Antibody variants against L-rhamnose mutarotase

This site on L-rhamnose mutarotase posed a mixed chemical problem. Its helices and loops set aromatic and aliphatic side chains beside charged ones, so a binder had to cover nonpolar surface without burying polar groups unpaired. All structures and binding outcomes were computed, not measured.

Target: MQRVCFLLKVRRDRIAEYRERHAAVWPEMCEALSATGWHNYSLFLRDDGLLVGYLETEDFAAARSGMEATEVNARWQAEMGPLFESLDGDRPDEAMKPLTEVFHLA

Starting antibody Fv: VH: EVQLVQSGAEVKKPGASVKVSCKASGYTFGYDSFHWVRQAPGQGLEWIGGILPKYGRIVYRRKFQGRVTMTADTSTSTVYMELSSLRSEDTAVYYCARWLAKTHKLVWGQGTLVTVSS VL: DVQVTQSPSSLSASVGDRVTITCRSSQSIFLPFSVNTISWYLHKPGKAPQLLIYETSNRASGVPDRFSGSGSGTDFTLTISSLQPEDFATYYCMQKSSQRLTFGQGTKVEIK

Predicted complex (target, then binder):
Amino acid sequence: MQRVCFLLKVRRDRIAEYRERHAAVWPEMCEALSATGWHNYSLFLRDDGLLVGYLETEDFAAARSGMEATEVNARWQAEMGPLFESLDGDRPDEAMKPLTEVFHLA
Amino acid sequence: EVQLVQSGAEVKKPGASVKVSCKASGYTFGYDSFHWVRQAPGQGLEWIGGILPKYGRIVYRRKFQGRVTMTADTSTSTVYMELSSLRSEDTAVYYCARWLAKTHKLVWGQGTLVTVSS
Amino acid sequence: DVQVTQSPSSLSASVGDRVTITCRSSQSIFLPFSVNTISWYLHKPGKAPQLLIYETSNRASGVPDRFSGSGSGTDFTLTISSLQPEDFATYYCMQKSSQRLTFGQGTKVEIK
């Protein structure tokens, strides 16, 4: 079981919309995440738009590939894409690149 | 190294079909997807569609929906594209391209010239 | 559907010139749950496209450091810092989003 943590950035002027959309995430989207191996998945939003994602999965590459294969994800991405921006502004970003785990307490 | 070897050039008449193969050497498919891209004379690169063999997912560009069929044979590491109801404007070089899921790079086959003429 | 627009469609330049090609996408690359990325290709007649830049700014193996990529969100740039005779070609940006590839229409670079 891998522990995965990643960062994204929500546009500062779209934070309220982001929160509203995630108060009632589509049931079909939740089903797809579960079926493709996203377990214990949480999103934490800082009030400047920094978004921290955490999940546990058997294989993160497989989990991402599985979501990429679903129709519901294509619809979700079309709606959510405009809400995100670059983490660093001047640097290219890779969405959902895992952070290095430096400590774990069971 | 990942390599893609495509079948040879084809000459077809209008109304016929063509099936192009693309053999991936060295590695199983994994989570990689395979795409077909063509370039007609004087035109840019045009994506036709793609297949993700691990999940059996196939997506076609709307323009080609109904005329194209893509298949994969994991036992022979070969993917196929069949284009039916050929017209002269389908004359192009057809490329097979493999998206490497691990490295986010696209690896290209050598291309297959398909000529449609009466 | 994702649309990708390149500018310019063609340009003429001299050896040694700095060349800039831009690419604008209708869909941001900052999408969760899937890989969404921009790459740049060089294409010469009779040859397969050659990968230059992947993930916006990373040079592919063997690509000279005069090639660089930058950008974020929907706006991306390929720069050739000092054009060489072998750089006469057509350049394409491509966005992969979900299971789809979208190519820009291409930029033909001609040497004066």

Numbering is sequential along each chain. H: and L: mark the antibody's heavy and light chains, and unprefixed residues are the target's.

1. The first mutant changed L:proline 32 to leucine. The proline had touched Leu8 and Phe84 and formed a backbone hydrogen bond with Gln77. With leucine present, predicted binding appeared enhanced, and this became the current lead. Leucine kept the Gln77 and Phe84 contacts while L:Phe33 gained Met67, perhaps because removing the proline ring let the loop settle.

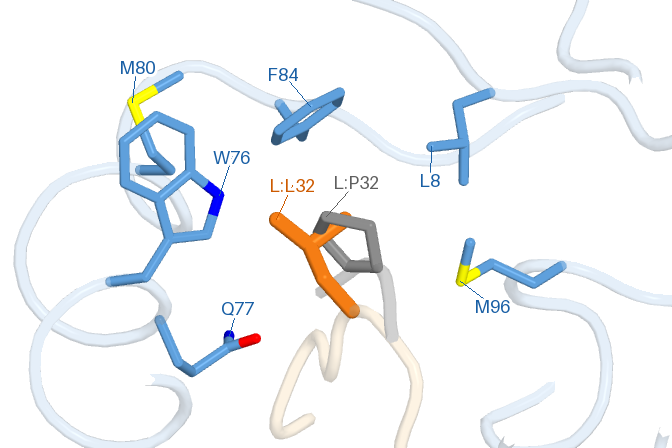
L:proline 32 (gray) to leucine (orange), with target Leu8, Gln77 and Phe84 in blue. Only one of the repeated predictions is pictured each time, with dashes for its possible hydrogen bonds; the text goes by what most predictions agree on, which may be fewer bonds.

2. H:arginine 57 to tyrosine was paired with L:phenylalanine 30 to proline. The arginine had touched Ala69, and the phenylalanine Leu8, Phe84 and Ala95. Computationally, the mutant bound very unfavorably compared with the current lead. No reliable pose emerged; lost aromatic packing was plausible, but neither change was isolated.

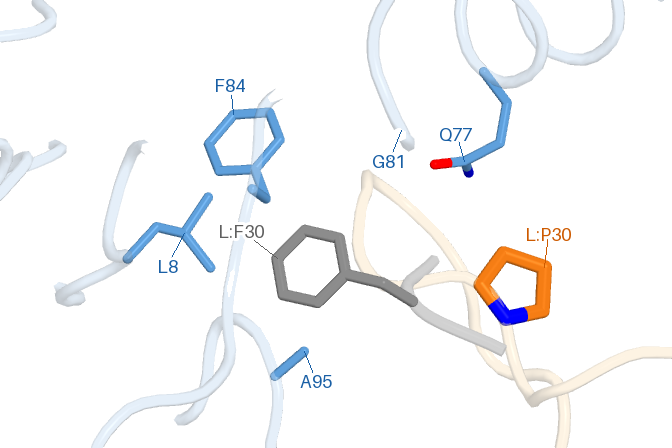
L:phenylalanine 30 to proline, near Leu8, Phe84 and Ala95.

3. L:leucine 32 to isoleucine replaced a residue contacting Gln77 and Phe84. It was expected to leave the complex about as stable, and was not kept. Isoleucine met Phe6, Leu8 and Met96, with a backbone hydrogen bond to Arg64, apparently an even exchange.

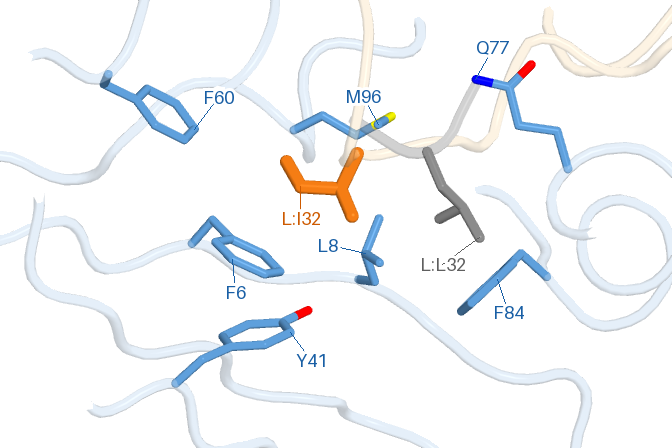
L:leucine 32 to isoleucine, near Phe6, Leu8 and Met96.

4. L:serine 98 to asparagine altered a residue that had grazed Glu68. Were it adopted, the target was predicted to be held about equally tightly, so the current lead stood. Asparagine only brushed Glu68, Asn73 and Ala74, probably too lightly to matter.

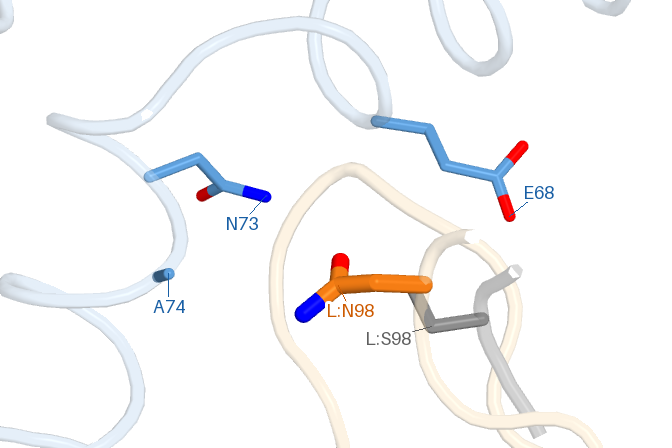
L:serine 98 to asparagine, near Glu68, Asn73 and Ala74.

5. H:arginine 57 to glutamate accompanied L:asparagine 36 to isoleucine. The arginine had rested on Ala69, while the asparagine skimmed Pro92 and Asp93. The pair yielded a binder predicted to grip far less firmly than the current lead. It could not be placed confidently. Repulsion from Glu68 or Glu71, or loss of the asparagine's polar amide, may have contributed.

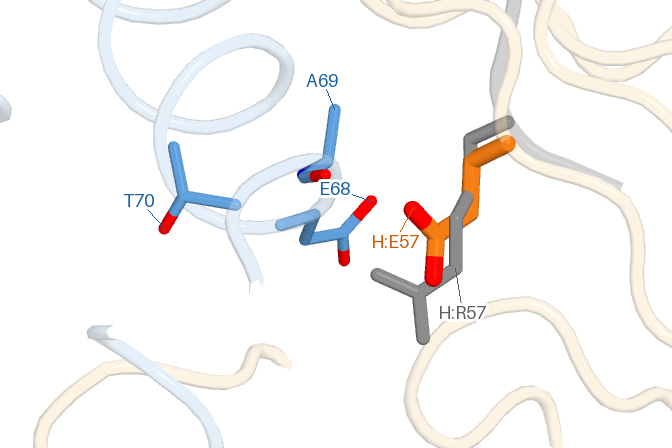
H:arginine 57 to glutamate, laid onto the earlier pose near Glu68, Ala69 and Thr70.

6. H:tyrosine 31 to histidine came with L:isoleucine 38 to phenylalanine. The tyrosine had contacted Ala62 and Ser65; the isoleucine had no persistent target contact. With both changes, modelled binding appeared enhanced, and both were carried forward. Histidine retained Ala62 packing and the backbone hydrogen bond with Ser65, while L:Phe38 stayed off the target. These contacts did not explain the gain or assign it to either change.

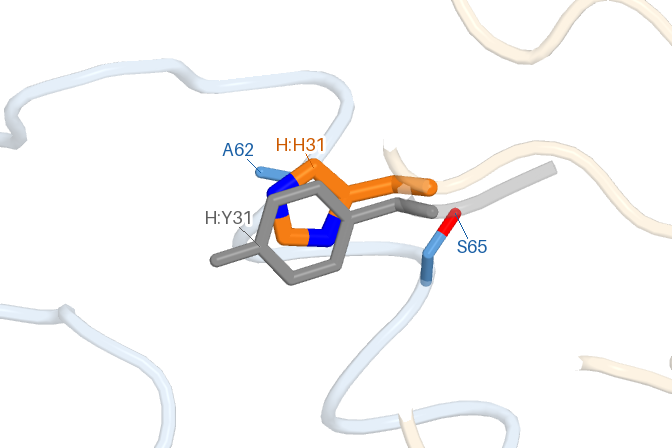
H:tyrosine 31 to histidine, beside Ala62 and Ser65.

7. H:tyrosine 55 to phenylalanine was combined with H:lysine 105 to alanine. The tyrosine had covered Ser65, Gly66 and Ala69, whereas the lysine lacked a steady target partner. Computationally, this mutant compared very unfavorably with the current lead. Without a dependable pose, the loss could be traced to neither the missing hydroxyl nor the missing lysine.

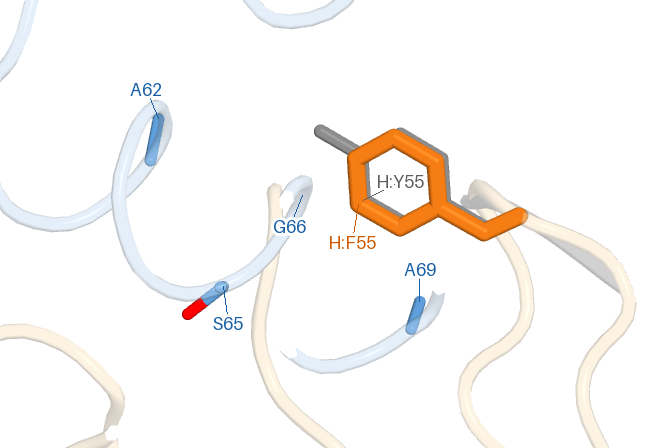
H:tyrosine 55 to phenylalanine, near Ser65, Gly66 and Ala69.

8. H:histidine 104 to aspartate joined L:glutamate 55 to asparagine. The histidine had grazed Arg64, and the glutamate Arg91 and Asp93. Together the changes were expected to weaken the complex. H:Asp104 formed a salt bridge with Arg64, but L:Asn55 made no steady contact, the pose shifted and L:Phe30 left Gln77 and Phe84. The rearrangement probably outweighed the new charge pair.

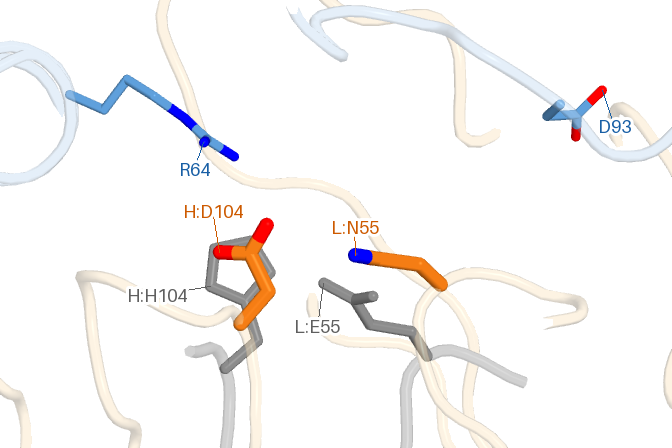
L:glutamate 55 to asparagine and H:histidine 104 to aspartate, with Arg64 and Asp93.

9. H:leucine 52 to tyrosine replaced a side chain that had scarcely reached Ser65 and Ala69. With its adoption, the target was predicted to be held much more tightly, and this became the current lead. Tyrosine lay against Glu68 and Ala69 and hydrogen-bonded to Glu68. Its ring probably spanned a gap, bringing a hydroxyl donor to the acidic residue.

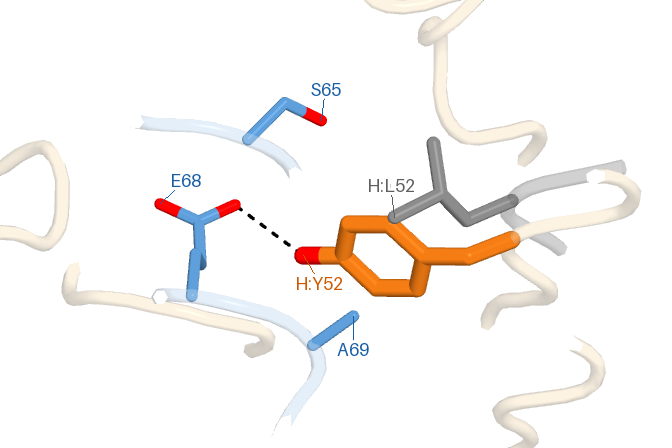
H:leucine 52 to tyrosine, beside Ser65, Glu68 and Ala69.

10. H:tyrosine 52 to histidine shortened that partner of Glu68 and Ala69. It yielded a binder modelled as gripping less firmly than the current lead. Histidine kept Ala69 but bonded to Ser65 instead, suggesting that it lacked the reach for Glu68.

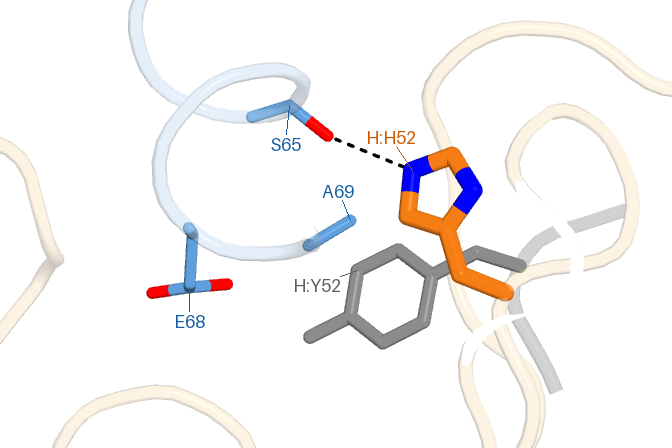
H:tyrosine 52 to histidine, beside Ser65, Glu68 and Ala69.

11. H:histidine 31 to methionine removed a ring beside Ala62 and Ser65. In its presence, predicted binding appeared diminished. Methionine retained both partners, so local contacts offered no explanation. Elsewhere, some contacts formed while L:Ser57 lost its hydrogen bond to Arg91.

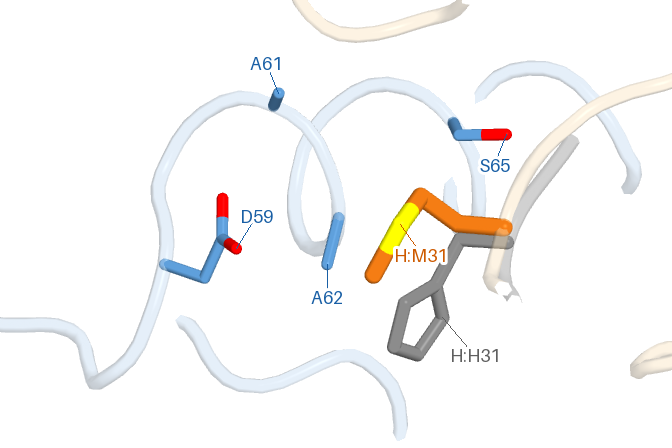
H:histidine 31 to methionine, near Ala61, Ala62 and Ser65.

12. L:leucine 32 to isoleucine recurred in the newer background, where leucine contacted Gln77 and Phe84. Computationally, the mutant bound comparably to the current lead, which was retained. Isoleucine preserved the Gln77 backbone bond and Phe84 packing, suggesting that either aliphatic isomer sufficed.

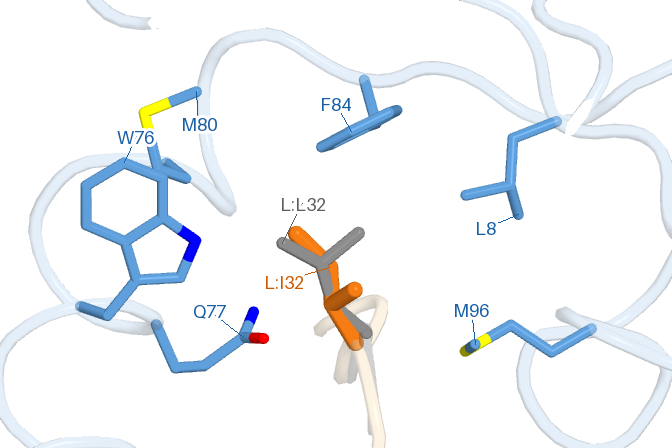
L:leucine 32 to isoleucine, near Gln77, Met80 and Phe84.

13. L:leucine 31 to asparagine put an amide where leucine had rested on Gln77. It was expected to leave the complex essentially unchanged in strength, and was not kept. Asparagine only skimmed Arg64, Gln77 and Ala95, implying that the leucine's packing had contributed little.

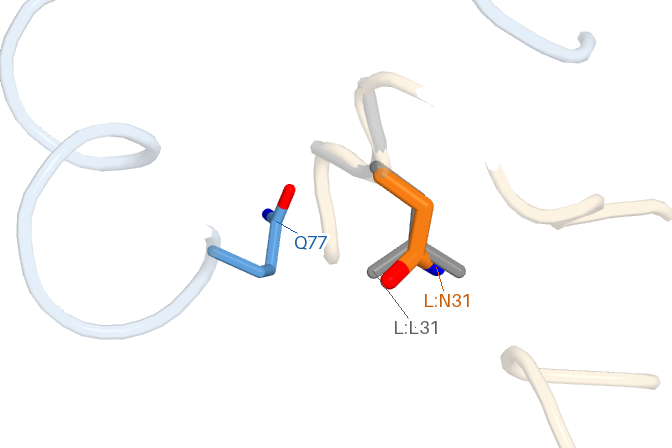
L:leucine 31 to asparagine, beside Gln77.

14. H:histidine 31 to asparagine was paired with L:threonine 37 to tyrosine. The histidine had contacted Ala62 and Ser65, and the threonine had grazed Asp93. Were both adopted, the target was predicted to be held far more weakly. Asparagine touched only Ser65, and the new tyrosine still merely grazed Asp93. H:Tyr52 lost Glu68 and L:Phe33 lost Tyr41, suggesting a wider disturbance that either change could have caused.

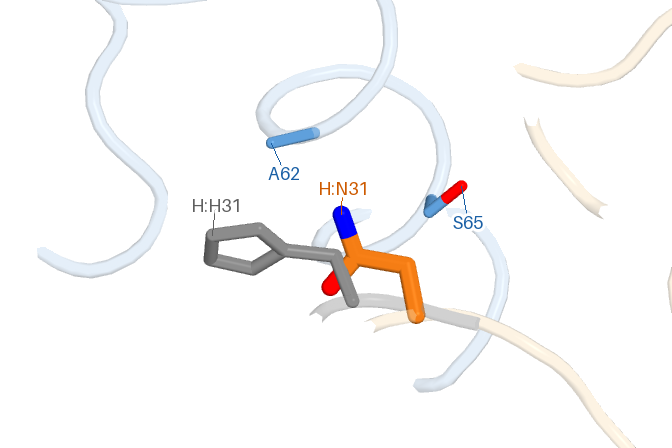
H:histidine 31 to asparagine, beside Ala62 and Ser65.

15. L:phenylalanine 33 to leucine replaced a ring surrounded by Met29, Leu33, Trp38, Tyr41, Met67, Asn73 and Met96. It yielded a binder expected to grip far less firmly than the current lead. Contacts with Leu33, Tyr41 and Met96 disappeared, as did a backbone hydrogen bond with Arg64. The smaller side chain probably underfilled the pocket.

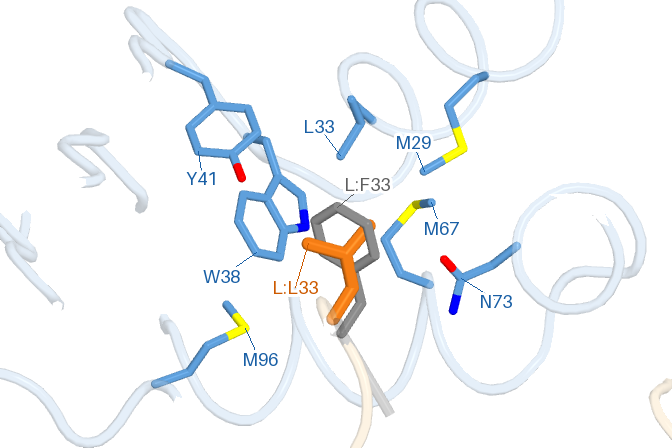
L:phenylalanine 33 to leucine, among Met29, Trp38, Tyr41 and Met67.

16. L:asparagine 36 to leucine altered a residue that had touched Pro92 and shared a backbone-to-backbone hydrogen bond with Asp93. With leucine present, computed binding appeared greatly diminished. Only a glancing contact with Asp93 remained, and L:Ser34 and L:Val35 lost hydrogen bonds to Asn73 and Glu68, respectively. Asparagine may have supported the loop conformation that aligned these groups.

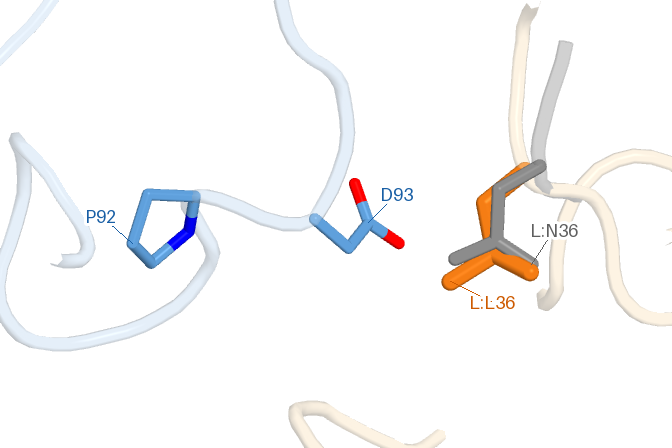
L:asparagine 36 to leucine, beside Pro92 and Asp93.

Mutant 9 was the best overall, with predicted binding far better than the start's and a confidently modelled interface. It combined L:proline 32 to leucine, H:tyrosine 31 to histidine, L:isoleucine 38 to phenylalanine and H:leucine 52 to tyrosine.

Final antibody Fv: VH: EVQLVQSGAEVKKPGASVKVSCKASGYTFGHDSFHWVRQAPGQGLEWIGGIYPKYGRIVYRRKFQGRVTMTADTSTSTVYMELSSLRSEDTAVYYCARWLAKTHKLVWGQGTLVTVSS VL: DVQVTQSPSSLSASVGDRVTITCRSSQSIFLLFSVNTFSWYLHKPGKAPQLLIYETSNRASGVPDRFSGSGSGTDFTLTISSLQPEDFATYYCMQKSSQRLTFGQGTKVEIK

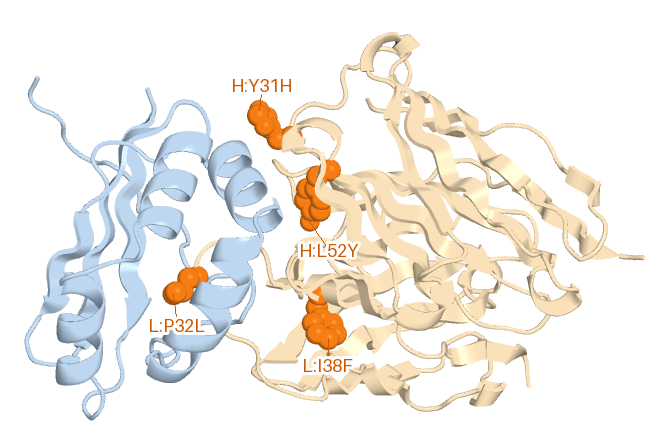
The final complex, with the target pale blue, the binder pale orange and side chains differing from the start as orange spheres.

The predictions favored an interface built on the light chain's first hypervariable loop and the heavy chain's second. The former wanted aromatic L:Phe33 in the hydrophobic pocket, leucine or isoleucine at L:32, and L:Asn36 beside Pro92 and Asp93. The latter wanted a long aromatic hydrogen-bond donor, H:Tyr52, at Glu68, which L:Lys96 and L:Gln99 also engaged. Histidine was preferred to methionine at H:31, while L:31 and L:98 tolerated asparagine. The predictions disfavored smaller side chains at L:33 or H:52 and aliphatic ones at L:36. They also supported retaining L:Phe30, H:Tyr55 and H:Arg57, though less certainly, since these were altered only in paired changes.